Designing an antibody Fv against ribonuclease 3

The target is the RNase III domain of ribonuclease 3 from Leifsonia xyli subsp. xyli.

Target sequence: RSALLEKLGVDIDPELLELALTHRSYAYENGGIPNNERLEFLGDSILGQAVTVKLFRENPGLDEGELAKRRASLVSSVALAEVARGIGLGEYLLLGRGENQSGGREKASILADTVEAVIGAVYLDAG

Starting Fv, numbered sequentially along each chain: VH: QVQLVQSGAEVKKPGASVKVSCKASGYRSKSYPINWVRQATGQGLEWMGWMIPITGELGYAQKFQGRVTMTRNTSISTAYMELSSLRSEDTAVYYCARQRLLDREDGGYALDVWGQGTTVTVSS VL: QSVLTQPPSVSAAPGQKVTISCSGSSSDIGRFPVYWYQQLPGTAPKLLIYSNNKRPSGIPDRFSGSKSGTSATLGITGLQTGDEADYYCGTLDGSEKGGVVFGGGTKLTVL

Predicted starting complex, target first:
């Protein structure tokens, strides 16, 4: 996980990062411990805000509809999964055995959700 | 050095409440679940619940639901367990313990660091 | 909450070997890793074994653990008088979200 922290460029509590990497399938197999879904919920909002602010400031000539289209593209599951793959996020996931065996480490939805969860975790640790 | 230091012994009457503190030091404590476990004299360990300080997420053992409240103050690295409507059967040593994932492959979560314990005596 | 079954006491002479059993069910030991805790007289429990058979740093290799089906075993060889303690198994409780269940404890006497 130290290598992942270097790739992310953040100094966050390793246990909070571990929670961000905990998929619900792993949590279910381990007695229903906390998983990353609440962090994902938080991170979705944090990411959306950051991207919105950036788009607004850099594109004063675009109307709301065009800004919304660009935001949707930048935060799409496809876009976020590509970011996750670029840093090798899948190898750090805590997945249940069934999910892991069915290729969960490479699934775009899981990777994208995990990126949002990591963003949520970084936000909480910074606060 | 990693340690958990608990508040001192308490003597309470039936019907009162007790609040035990657990101060963490030597590690970044906000993200580790803190568990509370009690032990009546001459008896075994009884799990009461867990709480993650930074998120506020928690789970109480069914037996204590409605009587136990777990809180924290992350700025001073301190977790709290409050037990209300005390009965003589609540006389015990109350421990806090840090939960840690020690083995990612097997879901090896363990209570790897324990506080020294807080004796709570409930007597009339 | 569930309780894991341990013998109330075991004893053996210094230098000997002892085993302590821990019996559970398919919803706890059968699903989840087993832990062992040592509680010396008047002290807090201390983690002795995790993930069925692994030792934290500082625990000597004369302490060992194993798991089969719904049962687990703590083995102690080369018994020393300082090993006199209560020993507890523990695992997750599948019936309580994130919950921990313990055995009733075993008092080890070194004679």

All structures and outcomes here are computed predictions, with no binding measurements behind them.

Trial 1 makes the replacement K30R in heavy-chain CDR-H1, where the lysine only grazes target D13 and D125. The modelled interaction is essentially unchanged. The arginine forms a salt bridge with target D125 and hydrogen-bonds to its backbone, but these bring no evident gain, perhaps because water competes for the same groups. The starting Fv remains the working design.

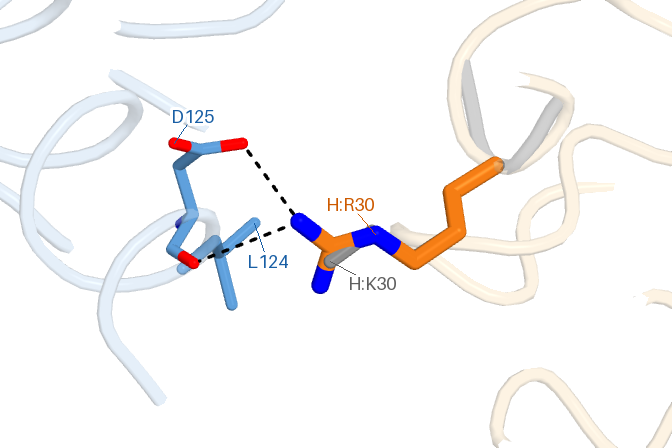
Heavy-chain K30R, with the old side chain in gray, the new one in orange, and target L124 and D125 in blue. These views use one predicted model apiece and draw its polar contacts as dashes; some don't hold up in repeat predictions, and the text doesn't count them.

Trial 2 tests heavy-chain E57Q in CDR-H2. The glutamate lies against target R38 and forms a salt bridge with it. The replacement is predicted to impair binding severely and is dropped. No reliable pose emerges, but since glutamine keeps the size of glutamate, the lost negative charge is the likely cause.

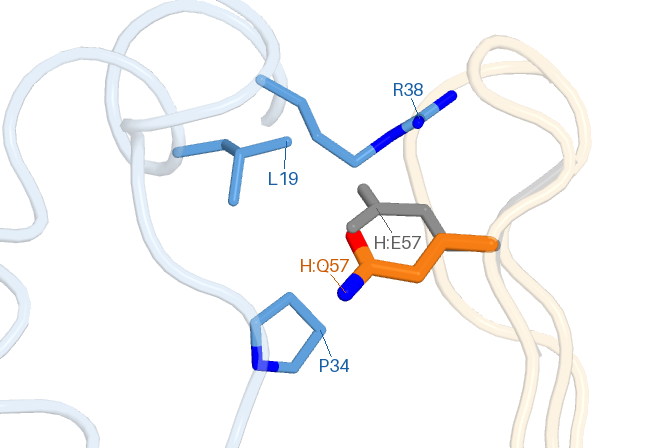
Heavy-chain E57Q with target L19, P34 and R38.

Trial 3 turns to CDR-H3 with heavy-chain R104M. Although close to the positive target R1, the arginine forms a salt bridge with target E18, makes backbone-mediated hydrogen bonds with Y26 and Y92, and rests on L94. The modelled interaction gets much weaker, so arginine stays. The variant cannot be placed with confidence. Methionine might still cover a leucine, but presumably cannot make up for the charge pair.

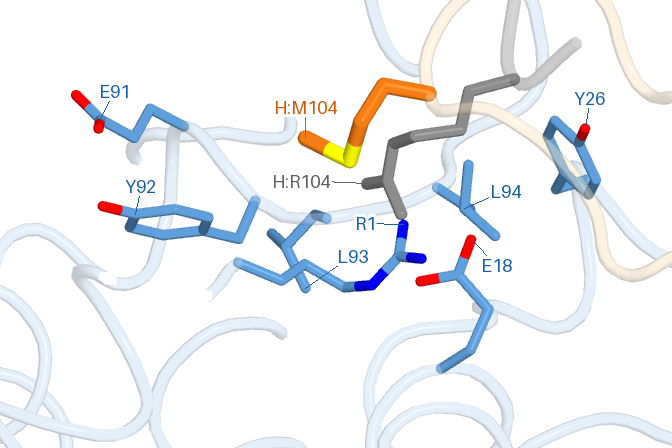
Heavy-chain R104M laid onto the earlier pose, with target R1, E18, Y26, Y92 and L94.

Trial 4 combines heavy-chain S31Y and L101F with light-chain G98D. The serine hydrogen-bonds to target D13 and touches E15 and L16, the leucine contacts target E18, and the glycine bonds backbone to backbone with target G31. The set is computed to be strongly unfavorable and is discarded. Every new side chain is larger, so crowding is plausible, but there is no dependable pose and no way to single one out.

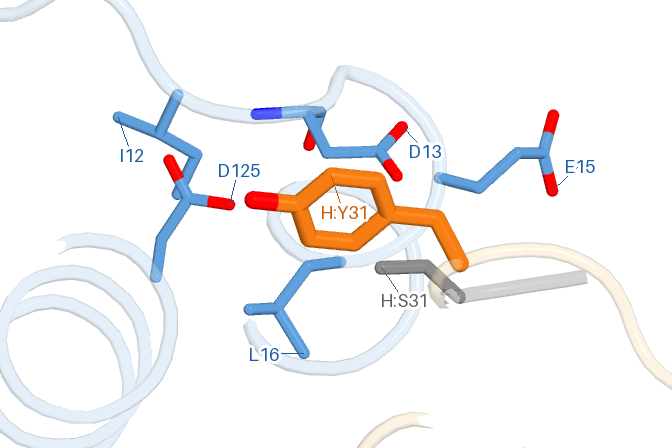
Heavy-chain S31Y overlaid on the earlier pose, with target D13, E15, L16 and D125.

Trial 5 makes heavy-chain Y32F, D103A and Y109F. The first tyrosine lies against target E15, the aspartate brushes target Y26, and the second tyrosine contacts target Y26 and I33. Together the replacements are predicted to impair binding, and none is kept. Each removes a polar group, but the resulting pose is too uncertain to show which loss matters.

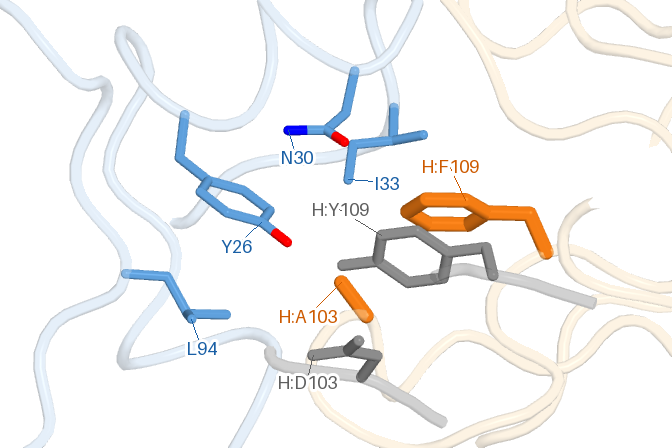
Heavy-chain Y109F and D103A with target Y26, N30, I33 and L94.

Trial 6 brings together heavy-chain T55A and G107M and light-chain R31K. The old residues make only glancing contacts: the threonine with target L19, R38 and L124, the glycine with target Y26 and N30, and the arginine with target Y28 and E29. The modelled interaction gets far weaker, and the working design stands. No trustworthy pose results. Methionine may lack room where glycine sits, though the other replacements could equally be responsible.

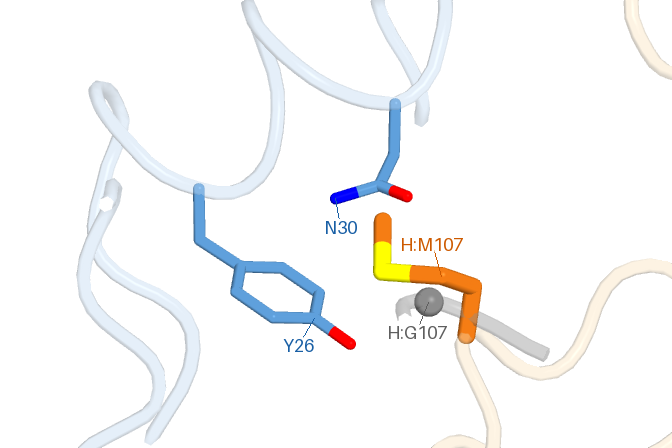
Heavy-chain G107M placed on the earlier pose, with target Y26 and N30.

Trial 7 makes heavy-chain Y32L alone, replacing the CDR-H1 tyrosine that rests on target E15. This is predicted to improve binding, and it enters the working design. Leucine keeps the contact while its neighbors adjust. Heavy-chain S29 and the backbone of heavy-chain K30 now hydrogen-bond to target D13, the serine also reaches target E15, and heavy-chain R28 stops packing against target D13. The smaller side chain may let the loop settle more comfortably.

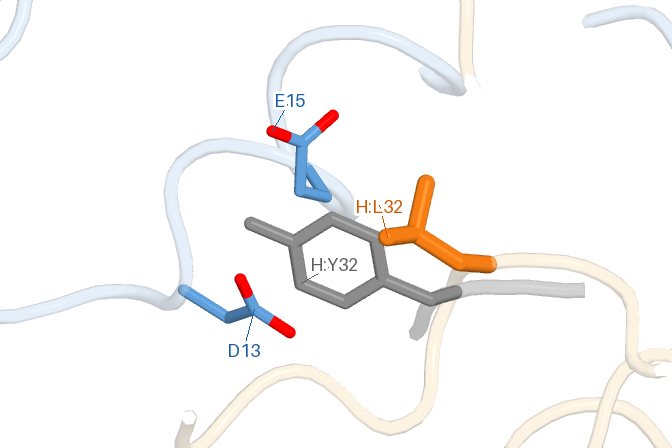
Heavy-chain Y32L with target D13 and E15.

Trial 8 tests heavy-chain S31V. Here the serine hydrogen-bonds to target D13 and the backbone of L16, and sits against E15 and L16. The replacement is computed to be unfavorable and is set aside. Valine touches target E15, L16 and L19 but makes neither hydrogen bond, and heavy-chain K30, I54 and Y109 also lose contacts. A small hydroxyl seems worth more here than extra nonpolar surface.

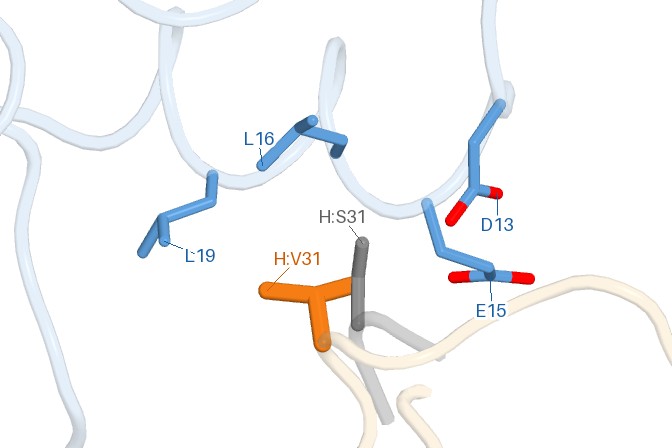
Heavy-chain S31V with target D13, E15, L16 and L19.

Trial 9 pairs heavy-chain S31Y, at the serine bonded to target D13 and L16, with heavy-chain W50F, at a CDR-H2 tryptophan lying on target P34. The modelled interaction gets weaker, so neither is retained. Phenylalanine still meets the proline. Tyrosine touches target D13 and L16 but hydrogen-bonds to D125 instead, and heavy-chain S29 and K30 lose their bonds to target D13. Its hydroxyl probably reaches too far to stand in for serine's, although shrinking the tryptophan may also cost something.

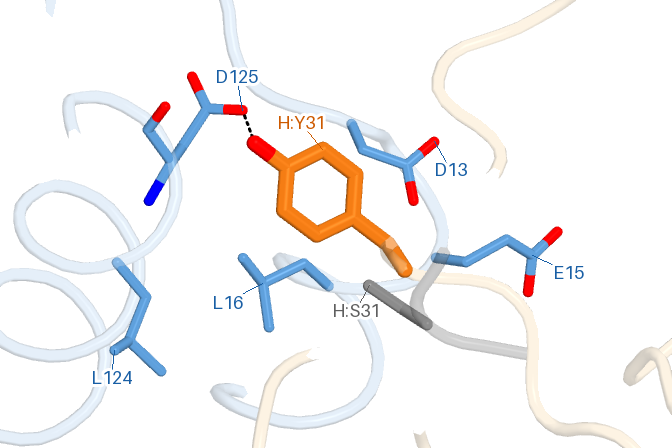
Heavy-chain S31Y with target D13, E15, L16, L124 and D125.

Trial 10 makes heavy-chain K30H, S31R and E57I. The lysine's backbone and the serine both bond to target D13, while the glutamate now contacts target R38 without a salt bridge. The combination is predicted to impair binding greatly and is dropped. No pose is reliable, but the result fits the earlier losses on enlarging the serine or removing the acid.

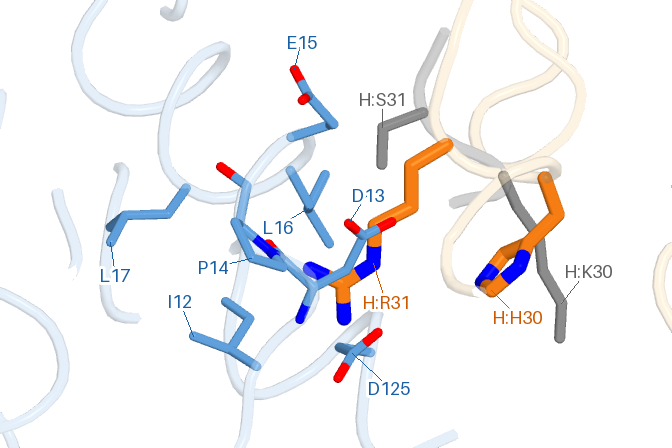
Heavy-chain S31R and K30H laid onto the earlier pose, with target I12 through L17 and D125.

Trial 11 joins heavy-chain E57D to light-chain G98N in CDR-L3. The glutamate leans on target R38, and the glycine shares a backbone hydrogen bond with target G31. The modelled interaction gets stronger, and both pass into the working design. Aspartate restores the salt bridge to target R38, while asparagine bonds through its backbone to target G31 and G32 and lies against I33 and P34. Heavy-chain L101 gains target Y26, and in CDR-H1 heavy-chain R28 gains contacts as S29 and K30 lose theirs. The shorter acid may place its charge better, or the added packing may help; this trial cannot separate the two.

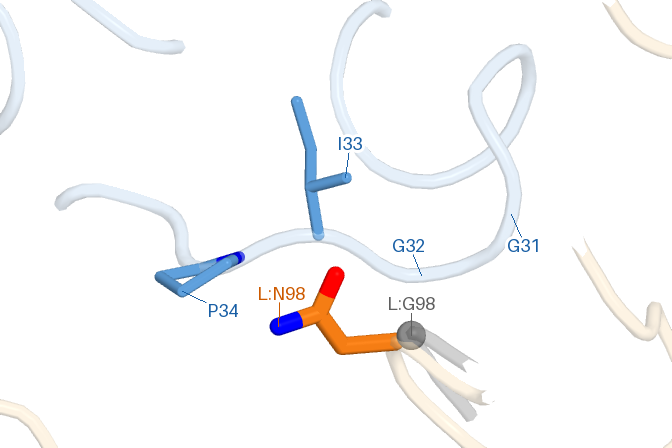
Light-chain G98N with target G31, G32, I33 and P34.

Trial 12 tests light-chain L92R with the reversal N98G. The leucine skims target N30 and G31, and the asparagine runs along target G31 to P34. Predicted binding stays about level, and the working design is unchanged. Arginine settles against target G31, while glycine keeps the backbone bonds but gives up the packing. This hints that the asparagine side chain is dispensable, unless the arginine offsets its loss.

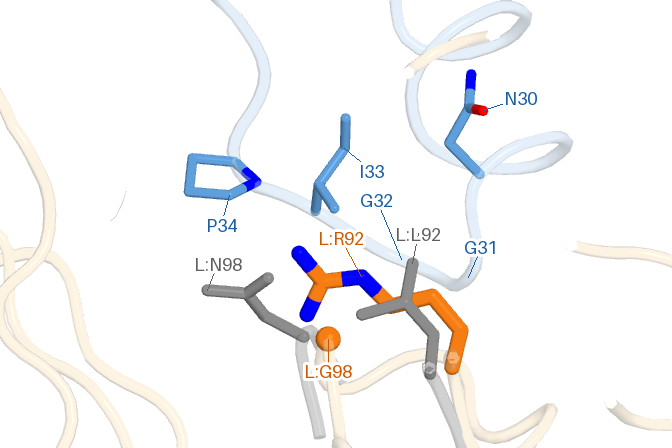
Light-chain N98G and L92R with target N30 through P34.

Trial 13 makes light-chain G94S, S95R and K97P, all in CDR-L3. The glycine and serine have no lasting contact with the target, and the lysine only brushes target G31 and G32. The set is computed to be favorable, and all three are carried forward. The new residues touch no more than the old ones, and light-chain N98 loses its packing against target P34, so contacts do not explain the gain. Adding proline and removing glycine may stiffen the loop in a useful shape.

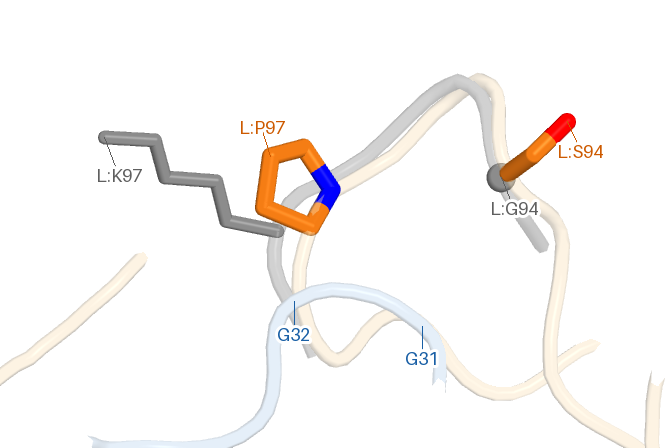
Light-chain K97P and G94S with target G31 and G32.

Trial 14 combines heavy-chain R28Q and R104H with light-chain L92W. The first arginine lies along target D11 to D13, bonding to the backbone and forming a salt bridge with D11. The second pairs with target E18, and the leucine grazes target N30, G31 and I33. The modelled interaction gets weaker, and the set is discarded. Glutamine holds no steady contact, and histidine has hydrogen bonds to target R1 and E18 in place of the salt bridge. Tryptophan bonds to the backbone of target N30 and covers G31 to I33, but light-chain N98 loses its hold there. Either the lost charge pairs or this apparent displacement could be responsible.

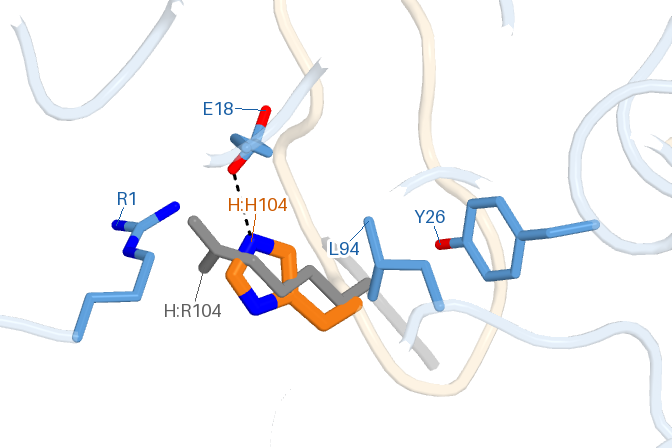
Heavy-chain R104H with target R1, E18, Y26 and L94.

Trial 15 makes heavy-chain Y109L and light-chain N98H. The tyrosine rests on target I33 and P34, while the asparagine bonds to the backbone of target G31 and G32 and touches I33. The pair is predicted to impair binding and is not kept. Both new residues reach target I33, but leucine misses P34 and histidine loses the bond to G32. A poorer fit around this target loop is a likely reason, though neither replacement is tested alone.

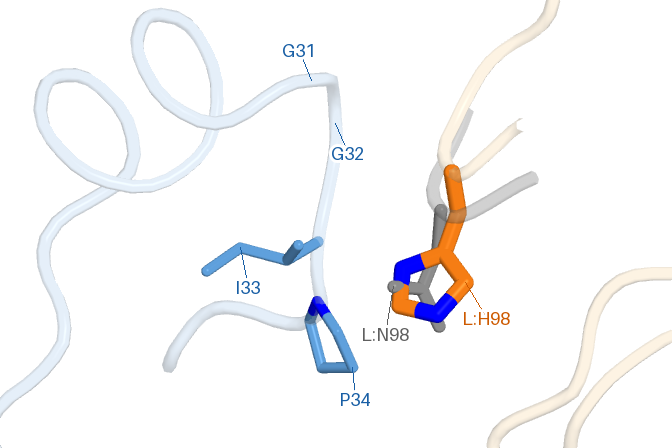
Light-chain N98H with target G31, G32, I33 and P34.

The best design overall comes from trial 13 and carries heavy-chain Y32L and E57D with light-chain G94S, S95R, K97P and G98N. Its modelled interaction is far stronger than that of the starting Fv, and its interface is predicted with confidence.

Final sequence: VH: QVQLVQSGAEVKKPGASVKVSCKASGYRSKSLPINWVRQATGQGLEWMGWMIPITGDLGYAQKFQGRVTMTRNTSISTAYMELSSLRSEDTAVYYCARQRLLDREDGGYALDVWGQGTTVTVSS VL: QSVLTQPPSVSAAPGQKVTISCSGSSSDIGRFPVYWYQQLPGTAPKLLIYSNNKRPSGIPDRFSGSKSGTSATLGITGLQTGDEADYYCGTLDSREPNGVVFGGGTKLTVL

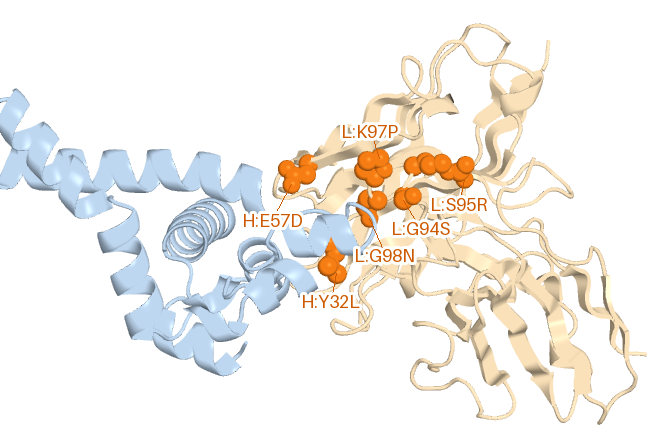
The final complex, with the target in pale blue, the Fv in pale orange, and side chains that differ from the start as orange spheres.

The predictions favor a binder that answers this target's charges: arginines at heavy-chain 28, 100 and 104 facing target D11, E15 and E18, and an acid at heavy-chain 57 facing target R38. Single replacements support this most directly at heavy-chain 57 and 104. Beside target D13 to L16, they favor a small hydrogen-bonding serine at heavy-chain 31 and leucine over tyrosine at heavy-chain 32. Nonpolar heavy-chain I54 and L101 cover target L16 and Y26, respectively.

Around target N30 to P34, the favored design packs with heavy-chain W50, I52 and Y109 and light-chain F32, and makes backbone hydrogen bonds from light-chain 98, in a loop carrying S94, R95 and P97 as a set. The predictions argue against neutralizing heavy-chain 57 or 104 and against bulkier residues at heavy-chain 31. Less firmly, since these come only in combinations, they disfavor trimming heavy-chain Y109 or putting aspartate or histidine at light-chain 98.